Substitutions in a nanobody against a Terrabacteria nucleotidyltransferase domain protein

The target was a nucleotidyltransferase domain protein from the Terrabacteria group.

Target sequence: MKGGVFMVYSISDLKNLIIPIIKKYKAENAILFGSHARNQATSDSDIDLIVIGGNTFDPTDIFAIAEDLYEQSGKKVDVYEINEINENTPLYFSIMKEGIRLE

Starting nanobody, numbered sequentially rather than by an antibody scheme: EVQLVESGGRLVRTGGSLRLSCAASGSTFSKFDYGWFRQAPGKEREVVALIRRIVGATWHADFVKGRFTISRDNAKNTVYLQMNSLKPEDTAVYYCAAGPPGRTRFYWGQGTQVTVSS

Structure prediction before any mutation:
């Protein structure tokens, strides 16, 4: 019987999933945005995540973070690093409006 | 199944400018992230710039910040790297890379040689 694979993750569940993984790659923090941050996620919703990597963070590790998160959650994860986010764009305003810092 | 063809690499003087192009085919261009990487002889390949499929997300390495600009034209299925204020240290083979979202396996072009003379 299938179970948790098709559930919607709570913010608390997302913290428990995400924080250990980003720390594995030496990132400082993360910001959740998108449908999960708006409390509008369904079982088909992607996880949208901003990583705050810091000065020593390898920017290509965002792809490894996304892959690890997919392997643990079964959900598609879009991962960005905070320095990728260009100011005054729709993406920037979405994050500013609805972003939830996970630490 | 994505094919990437880089072009525009050539010999240029210090302080000069050059634009690299990466033509993509074989899959839906707008659904991929792209990057430029470079490799000088005897050195490891390093990331130069990234551009995501969502408008408003780009990244440039500190060693090119303010000098290089990545861009994409979804109508032309092409990724660009505008290179200004070139230095001899920028001499390398430049590679275009394409990645499906959330994966670490990239598709790579064959590279284009950029040589910056004194």
């Amino acid at each position: 019987m299938k179970g948790g694979v098709f559930m919607v993750y709570s913010i608390s569940d997302l913290k428990n999933l995400i924080i250990p993984i980003i720390k594995k790659y030496k990132a400082e923090n993360a910001i959740l945005f998108g449908s999960h941050a708006r409390n509008q996620a369904t079982s088909d919703s992607d996880i949208d995540l901003i990583v705050i990597g810091g000065n020593t963070f390898d920017p290509t590790d965002i792809f490894a973070i996304a892959e690890d998160l997919y392997e643990q959650s079964g959900k598609k994860v879009d991962v960005y690093e905070i320095n990728e986010i260009n100011e005054n764009t729709p993406l920037y305003f979405s994050i500013m409006k609805e972003g939830i810092r996970l630490e | 199944e994505v094919q990437l063809v880089e072009s525009g690499g050539r010999l240029v003087r210090t302080g000069g400018s050059l634009r690299l192009s990466c033509a993509a085919s074989g899959s839906t261009f707008s659904k991929f992230d792209y990057g430029w990487f470079r490799q000088a002889p005897g050195k490891e390949r390093e990331v130069v710039a990234l551009i995501r499929r969502i408008v408003g997300a780009t990244w440039h390495a500190d060693f090119v910040k303010g000098r290089f600009t990545i861009s994409r034209d979804n109508a032309k299925n092409t990724v660009y790297l505008q290179m200004n204020s070139l230095k001899p240290e920028d001499t390398a083979v430049y590679y275009c890379a394409a990645g499906p979202p959330g994966r670490t396996r990239f598709y790579w072009g064959q590279g284009t040689q950029v040589t910056v003379s004194s």

All structures and all effects on binding were computed, not measured.

The first variant changed the binder's arginine 103 to lysine and threonine 104 to phenylalanine, both in CDR3, and its complex was likely looser than the starting one. Lys103 lost the arginine's packing on target Tyr70. Phe104 still lay against target Phe63 and Ala64 but, lacking a hydroxyl, hydrogen bonded to Glu67 only through its backbone. Framework Phe37 also lost contact with target Thr60. The starting sequence remained the working design.

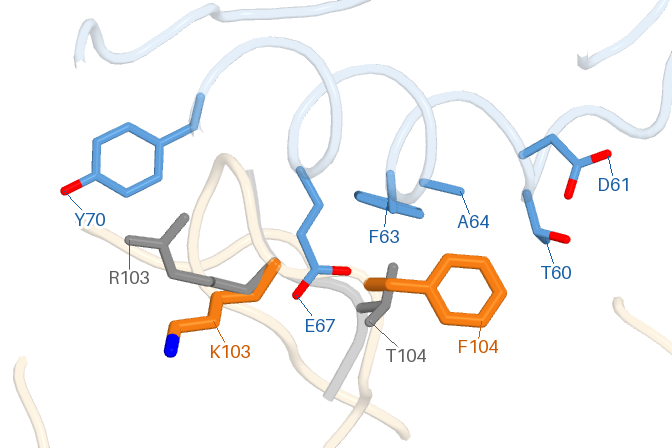
Arginine 103 to lysine and threonine 104 to phenylalanine, with old side chains gray, new ones orange, and target residues including Phe63, Glu67 and Tyr70 blue. Here and below, any dashes link polar atoms that lie close in one sampled model; a bond that most other predictions lack is treated as absent in the text.

The modeled complex suggested that isoleucine 54 to arginine in CDR2, with glycine 102 to phenylalanine in CDR3, tightened binding. Arg54 kept the isoleucine's packing on target Tyr80 and Leu91, reached Phe33, hydrogen bonded to Tyr80, and formed salt bridges with Asp48 and Asp78, acids that a hydrocarbon side chain cannot pair with. Phe102 rested on target Tyr70, Lys76 and Val77, whereas glycine had only grazed the surface. Binder Leu50 also gained contact with target Phe63. Either substitution could have supplied the gain, and both entered the working design.

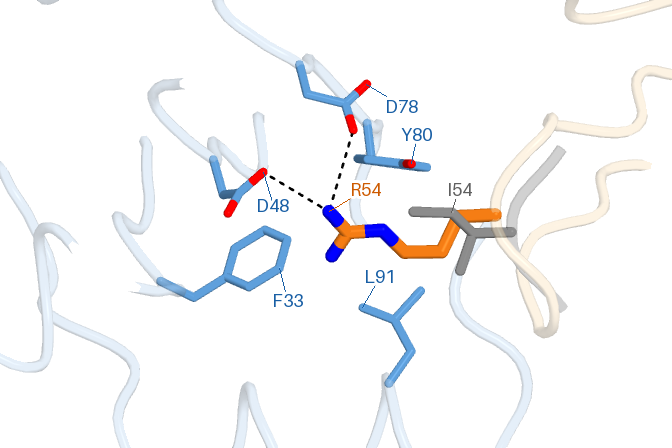
Isoleucine 54 to arginine, among target Phe33, Asp48, Asp78, Tyr80 and Leu91.

The binder was next modified by arginine 54 to serine and threonine 58 to leucine, and its predicted affinity fell sharply. Ser54 still contacted target Tyr80 but bridged neither aspartate. Leu58, also in CDR2, preserved the backbone hydrogen bond with target Glu84, though binder Gly56 lost its backbone pairing with target Asn86. The missing salt bridges seemed the likelier cause.

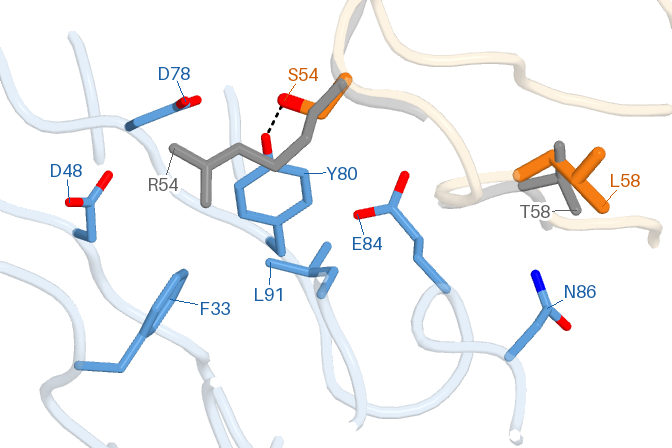
Arginine 54 to serine and threonine 58 to leucine, near target Asp48, Asp78, Tyr80, Glu84 and Asn86.

Arginine 54 to valine with arginine 103 to histidine probably made a much worse binder. Val54 offered hydrophobic contact to target Tyr80 and Leu91 but no charge for the aspartates, and His103 came away from target Tyr70. Both arginines stayed in the working design.

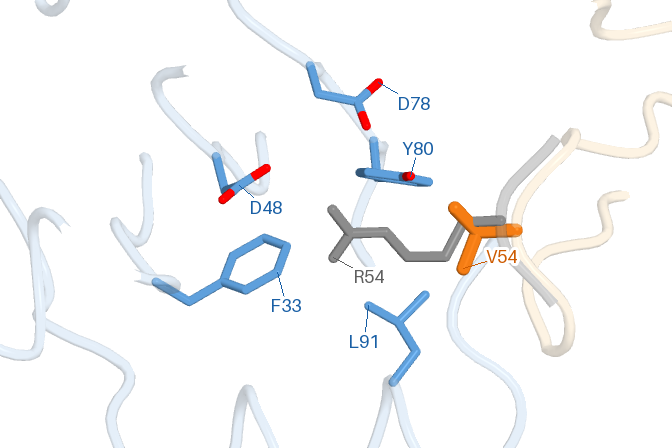
Arginine 54 to valine, beside target Asp48, Asp78, Tyr80 and Leu91.

Next to the working design, the variant with leucine 50 to aspartate and threonine 58 to serine was predicted to bind far worse. It could not be placed reliably, so its contacts were unknown. Leu50 had touched target Phe63, and a carboxylate would plausibly be costly to bury against that ring. Serine, by contrast, retained a hydroxyl like the one Thr58 had offered target Asn86.

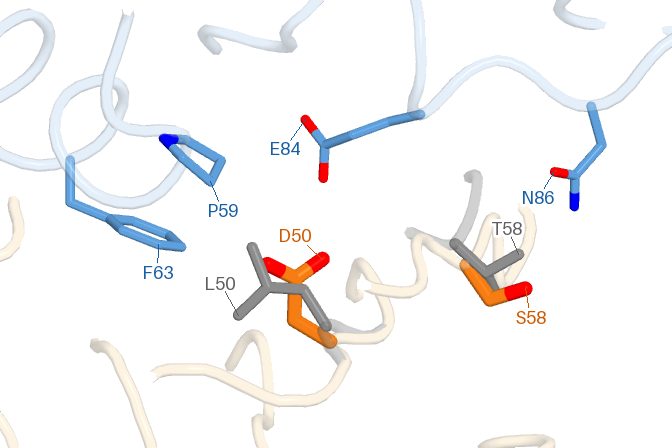
Leucine 50 to aspartate and threonine 58 to serine, laid onto the earlier pose beside target Pro59, Phe63, Glu84 and Asn86.

The complex bearing glycine 56 to tyrosine and arginine 103 to histidine was likely far looser than that of the working design. No dependable binding geometry emerged. Gly56 in CDR2 had met target Asn86 through its backbone, and Arg103 had lain on target Tyr70, but which change mattered more was unresolved.

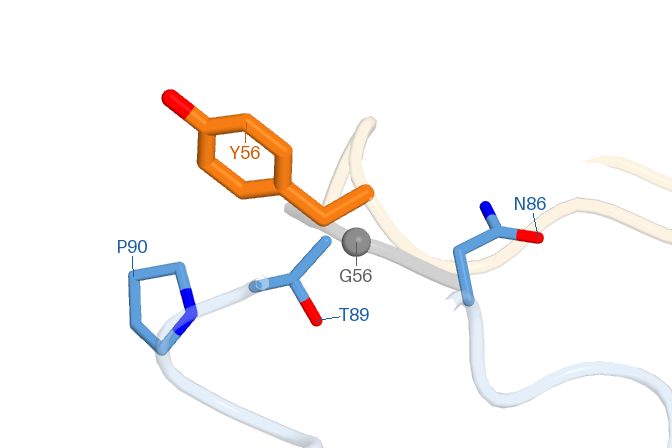
Glycine 56 to tyrosine, near target Asn86, Thr89 and Pro90.

Modeling suggested that leucine 50 to arginine with arginine 52 to tyrosine greatly loosened binding. The variant's placement was uncertain. Arg52 in CDR2 had packed against target Phe63 and Tyr80, hydrogen bonded to the Val79 backbone and formed a salt bridge with Glu84. Tyrosine could not replace that charge, and a long arginine at position 50 may have crowded the same area.

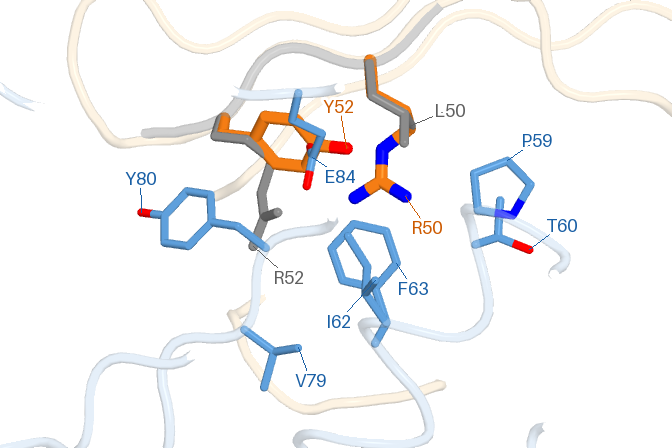
Leucine 50 to arginine and arginine 52 to tyrosine, laid onto the earlier pose beside target Phe63, Val79, Tyr80 and Glu84.

With arginine 54 to asparagine and phenylalanine 102 to glycine, computed affinity dropped steeply. The model settled on no trustworthy arrangement. The variant lacked both the charge that had paired with target Asp48 and Asp78 and the ring that had covered Lys76 and Val77, which presumably explained the drop.

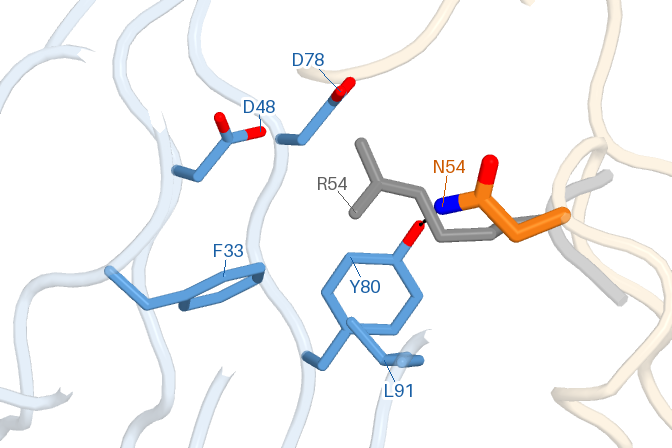
Arginine 54 to asparagine, near target Asp48, Asp78 and Tyr80.

Arginine 52 to leucine with valine 55 to histidine probably gave a far weaker binder. Its contacts could not be assigned with confidence. Val55 in CDR2 had only brushed target Leu91, so the stronger suspect was the loss of Arg52, whose polar bonds to target Val79 and Glu84 a leucine side chain cannot make.

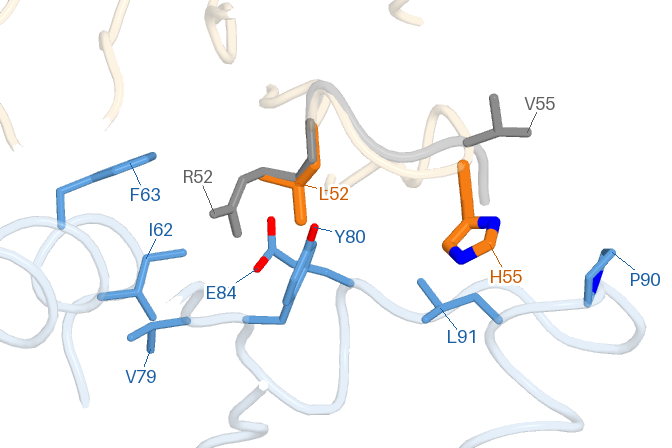
Arginine 52 to leucine and valine 55 to histidine, laid onto the earlier pose beside target Phe63, Val79, Glu84 and Leu91.

Compared with the working design, the variant with arginine 54 to glycine and alanine 57 to leucine was expected to bind much worse. It had no reliable pose to inspect. Glycine removed the side chain that had bridged the target aspartates, while leucine added bulk where CDR2's Ala57 had fitted against target Tyr80 and Glu84.

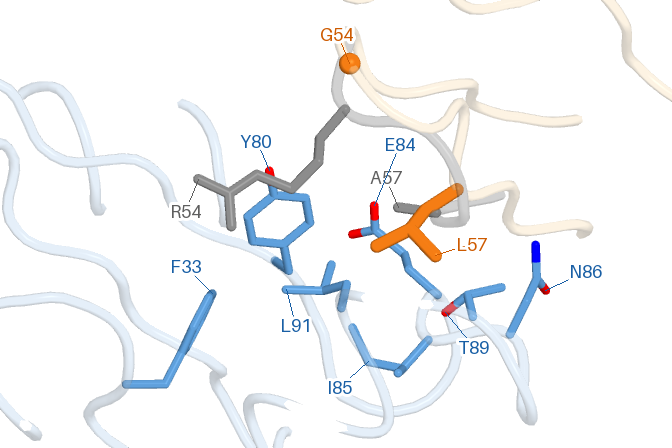
Arginine 54 to glycine and alanine 57 to leucine, near target Phe33, Tyr80, Glu84 and Leu91.

The complex with glycine 56 to tyrosine and arginine 103 to lysine was likely much looser. Tyr56 found new packing on target Thr89 and Pro90, though it gave up the backbone pairing with Asn86. Lys103 left target Tyr70, and binder Leu50 left target Phe63. The new packing apparently did not offset the losses, and keeping a positive charge at 103 did not preserve the arginine's contact.

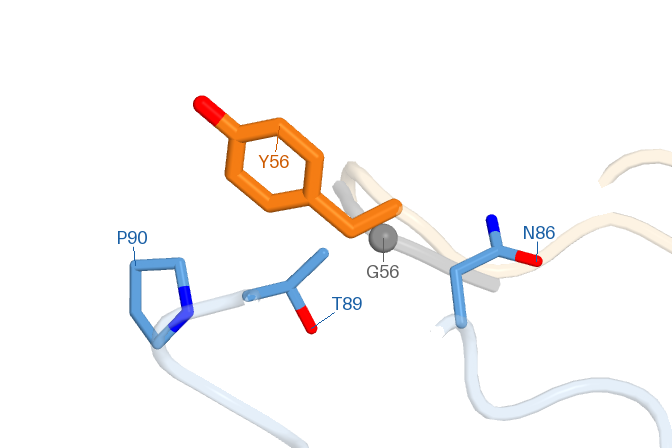
Glycine 56 to tyrosine, beside target Asn86, Thr89 and Pro90.

The model indicated that valine 55 to leucine with threonine 104 to serine tightened binding. The longer Leu55 reached a hydrophobic patch of target Phe33, Tyr80 and Leu91, while binder Arg54 gave up packing there but kept its polar bonds. Ser104 retained contact with target Phe63 and Ala64 and a hydrogen bond to Glu67. Binder Gly56 lost its backbone pairing with target Asn86, so that bond appeared dispensable. Better filling of the patch was a plausible reason for the gain, though it was not isolated. Both substitutions were carried forward.

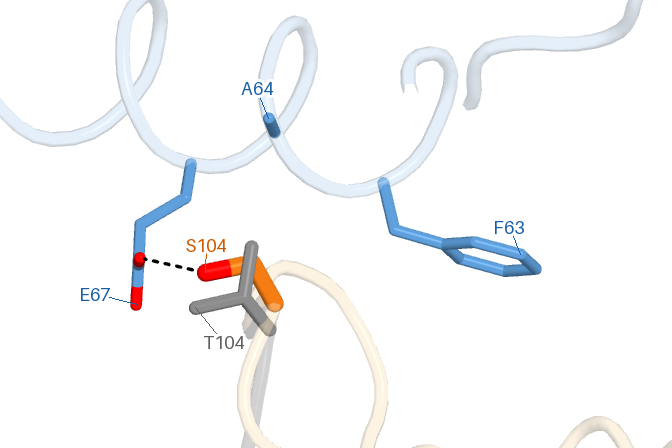
Threonine 104 to serine, against target Phe63, Ala64 and Glu67.

The binder then received arginine 54 to asparagine and arginine 103 to lysine, and its predicted affinity fell a long way. No convincing complex was found. The short, neutral asparagine could not have reproduced the salt bridges to target Asp48 and Asp78, and lysine may again have missed target Tyr70.

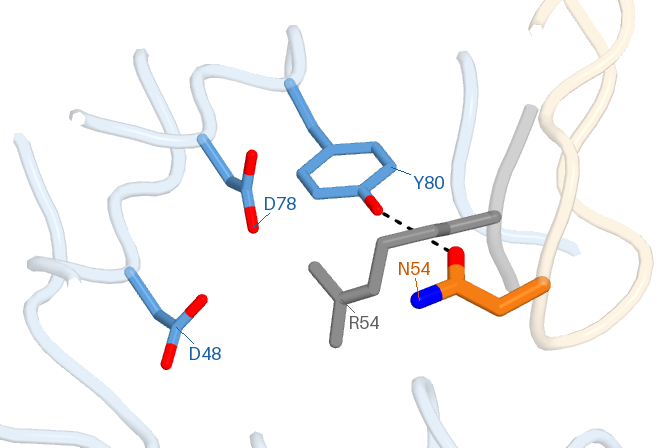
Arginine 54 to asparagine, beside target Asp48, Asp78 and Tyr80.

Alanine 57 to leucine with phenylalanine 102 to glycine probably made a much poorer binder. Leu57 reached target Ile85 and Leu91, but its neighbor Thr58 lost the backbone hydrogen bond to target Glu84, as though the bulk had pushed the chains apart. Gly102 gave up the ring's packing, by then on target Lys76, Val77 and Asp78, and binder Arg103 slipped off target Tyr70.

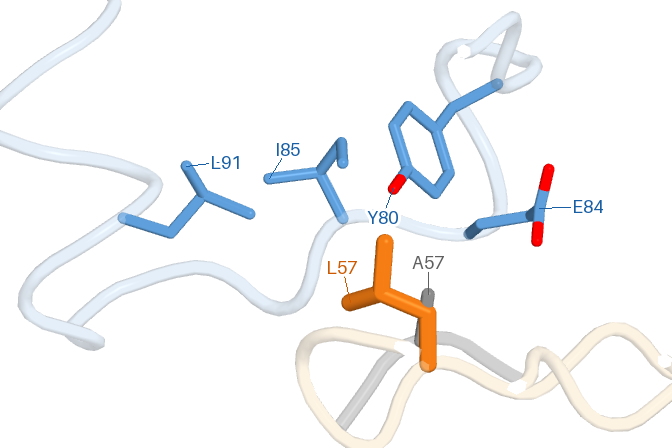
Alanine 57 to leucine, among target Tyr80, Glu84, Ile85 and Leu91.

Next to the working design, the CDR3 variant with glycine 99 to valine and proline 100 to arginine was predicted to bind better. Neither original residue had touched the target consistently. Val99 now packed against target Phe63, a natural partner for a small hydrophobic group. Arg100 made no lasting contact, although replacing proline could have affected the loop's shape. Both joined the working design.

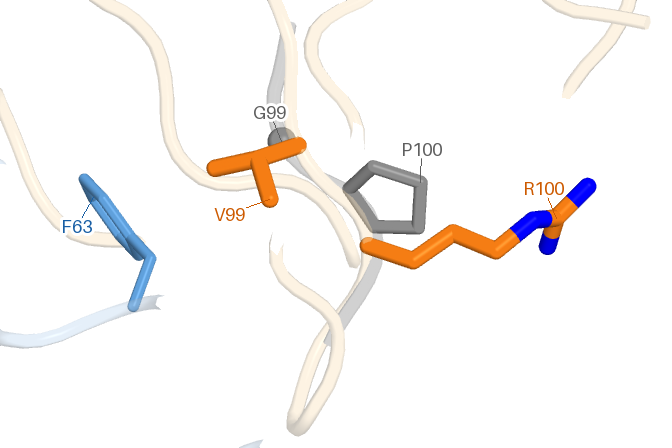
Glycine 99 to valine and proline 100 to arginine, with target Phe63.

The complex bearing alanine 57 to methionine and phenylalanine 102 to lysine was likely far looser. Met57 reached target Ile85 and Leu91, and binder Thr58 again lost its backbone bond to target Glu84. Binder Arg54 also lost its hydrogen bond to target Tyr80, and binder Leu55 its contact with target Leu91. Lys102 touched target Tyr70 and Lys76 but did not cover Val77 and Asp78 as the ring had.

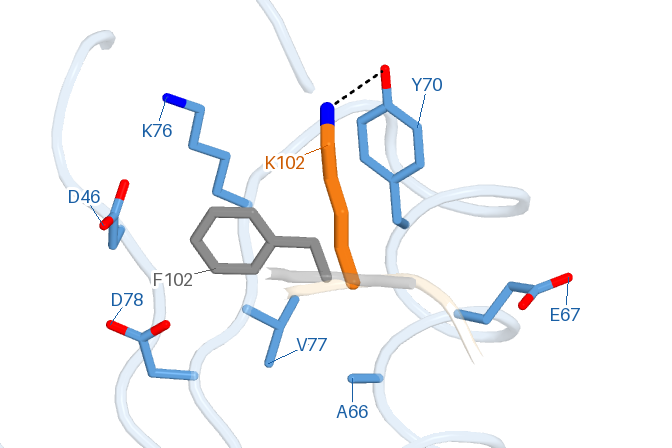
Phenylalanine 102 to lysine, near target Tyr70, Lys76, Val77 and Asp78.

The modeled complex suggested that alanine 57 to leucine with valine 99 to proline weakened binding greatly. Pro99 still met target Phe63, but a larger residue 57 once more coincided with loss of the bond between binder Thr58 and target Glu84. Binder Phe102 shifted from target Val77 and Asp78 to Tyr70, and binder Arg53 approached the like charge of target Lys76. A new backbone hydrogen bond from binder Arg103 to target Glu67 evidently did not compensate.

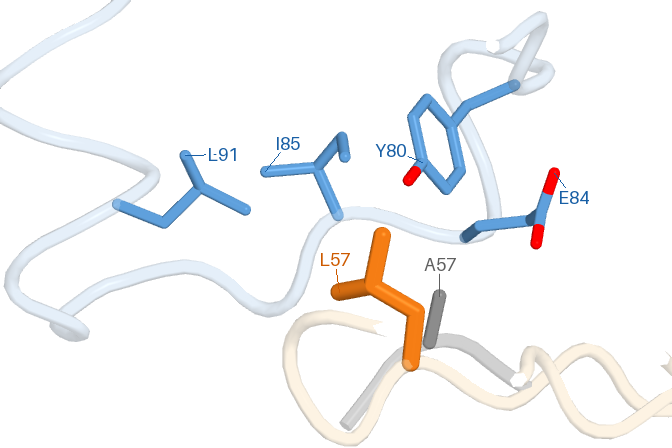
Alanine 57 to leucine, beside target Tyr80, Glu84, Ile85 and Leu91.

With valine 99 to phenylalanine and arginine 103 to leucine, computed affinity fell sharply. Phe99 contacted target Phe63 as valine had, while binder Ser104 lost that contact, possibly through crowding. Leu103 gave up both the packing on target Tyr70 and the salt bridge that arginine by then made with Glu71. Binder Phe102 also lost touch with target Asp78. Neither substitution was kept.

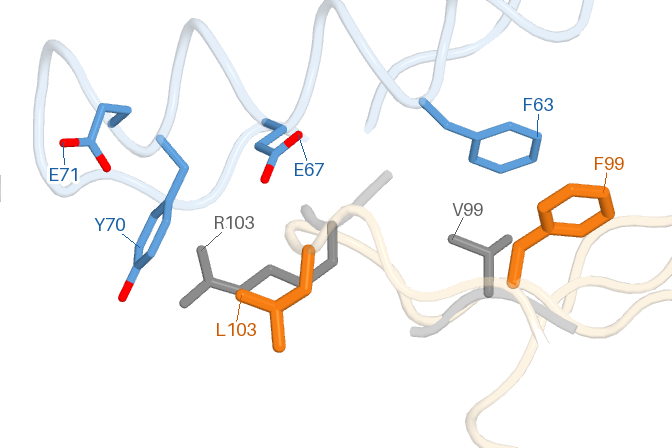
Valine 99 to phenylalanine and arginine 103 to leucine, near target Phe63, Glu67, Tyr70 and Glu71.

The best design overall carried isoleucine 54 to arginine, valine 55 to leucine, glycine 99 to valine, proline 100 to arginine, glycine 102 to phenylalanine and threonine 104 to serine. It was predicted to bind far better than the start, with a confidently modeled interface.

Final sequence: EVQLVESGGRLVRTGGSLRLSCAASGSTFSKFDYGWFRQAPGKEREVVALIRRRLGATWHADFVKGRFTISRDNAKNTVYLQMNSLKPEDTAVYYCAAVRPFRSRFYWGQGTQVTVSS

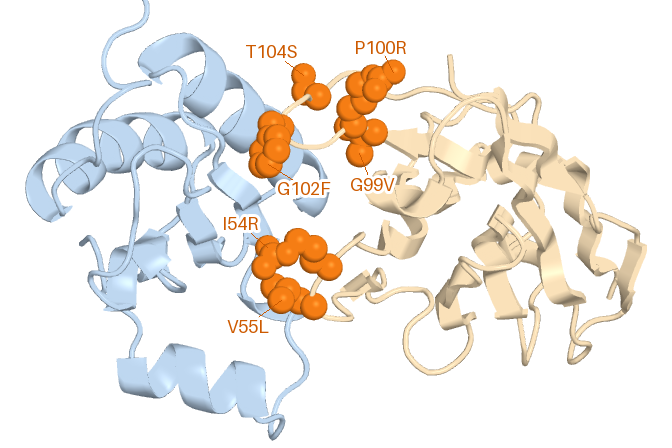
The whole final complex, with the target pale blue, the binder pale orange and the side chains that differ from the start as orange spheres.

Because substitutions came in pairs, the preferences at single positions are inferences. In CDR2, the predictions favored arginines at 52, 53 and 54 facing the target's acidic Asp48, Asp78 and Glu84, and leucine at 55 on the patch of target Phe33, Tyr80 and Leu91. They also favored a small alanine at 57, which seemed to let the backbone of binder Thr58 reach target Glu84. Around target Phe63, they favored hydrophobic binder residues, namely Leu50, Val99 and Phe106, with framework Phe37 and Val47 on nearby target Thr60. Elsewhere in CDR3, they favored phenylalanine at 102 over target Lys76 to Asp78, arginine at 103 for target Tyr70 and Glu71, and a small hydroxyl side chain at 104 for target Glu67.

The predictions argued against variants that replaced arginine at binder positions 52, 54 or 103, put a charge at 50, added bulk at 56 or 57, or removed the ring at 102, even when the new side chain picked up contacts of its own.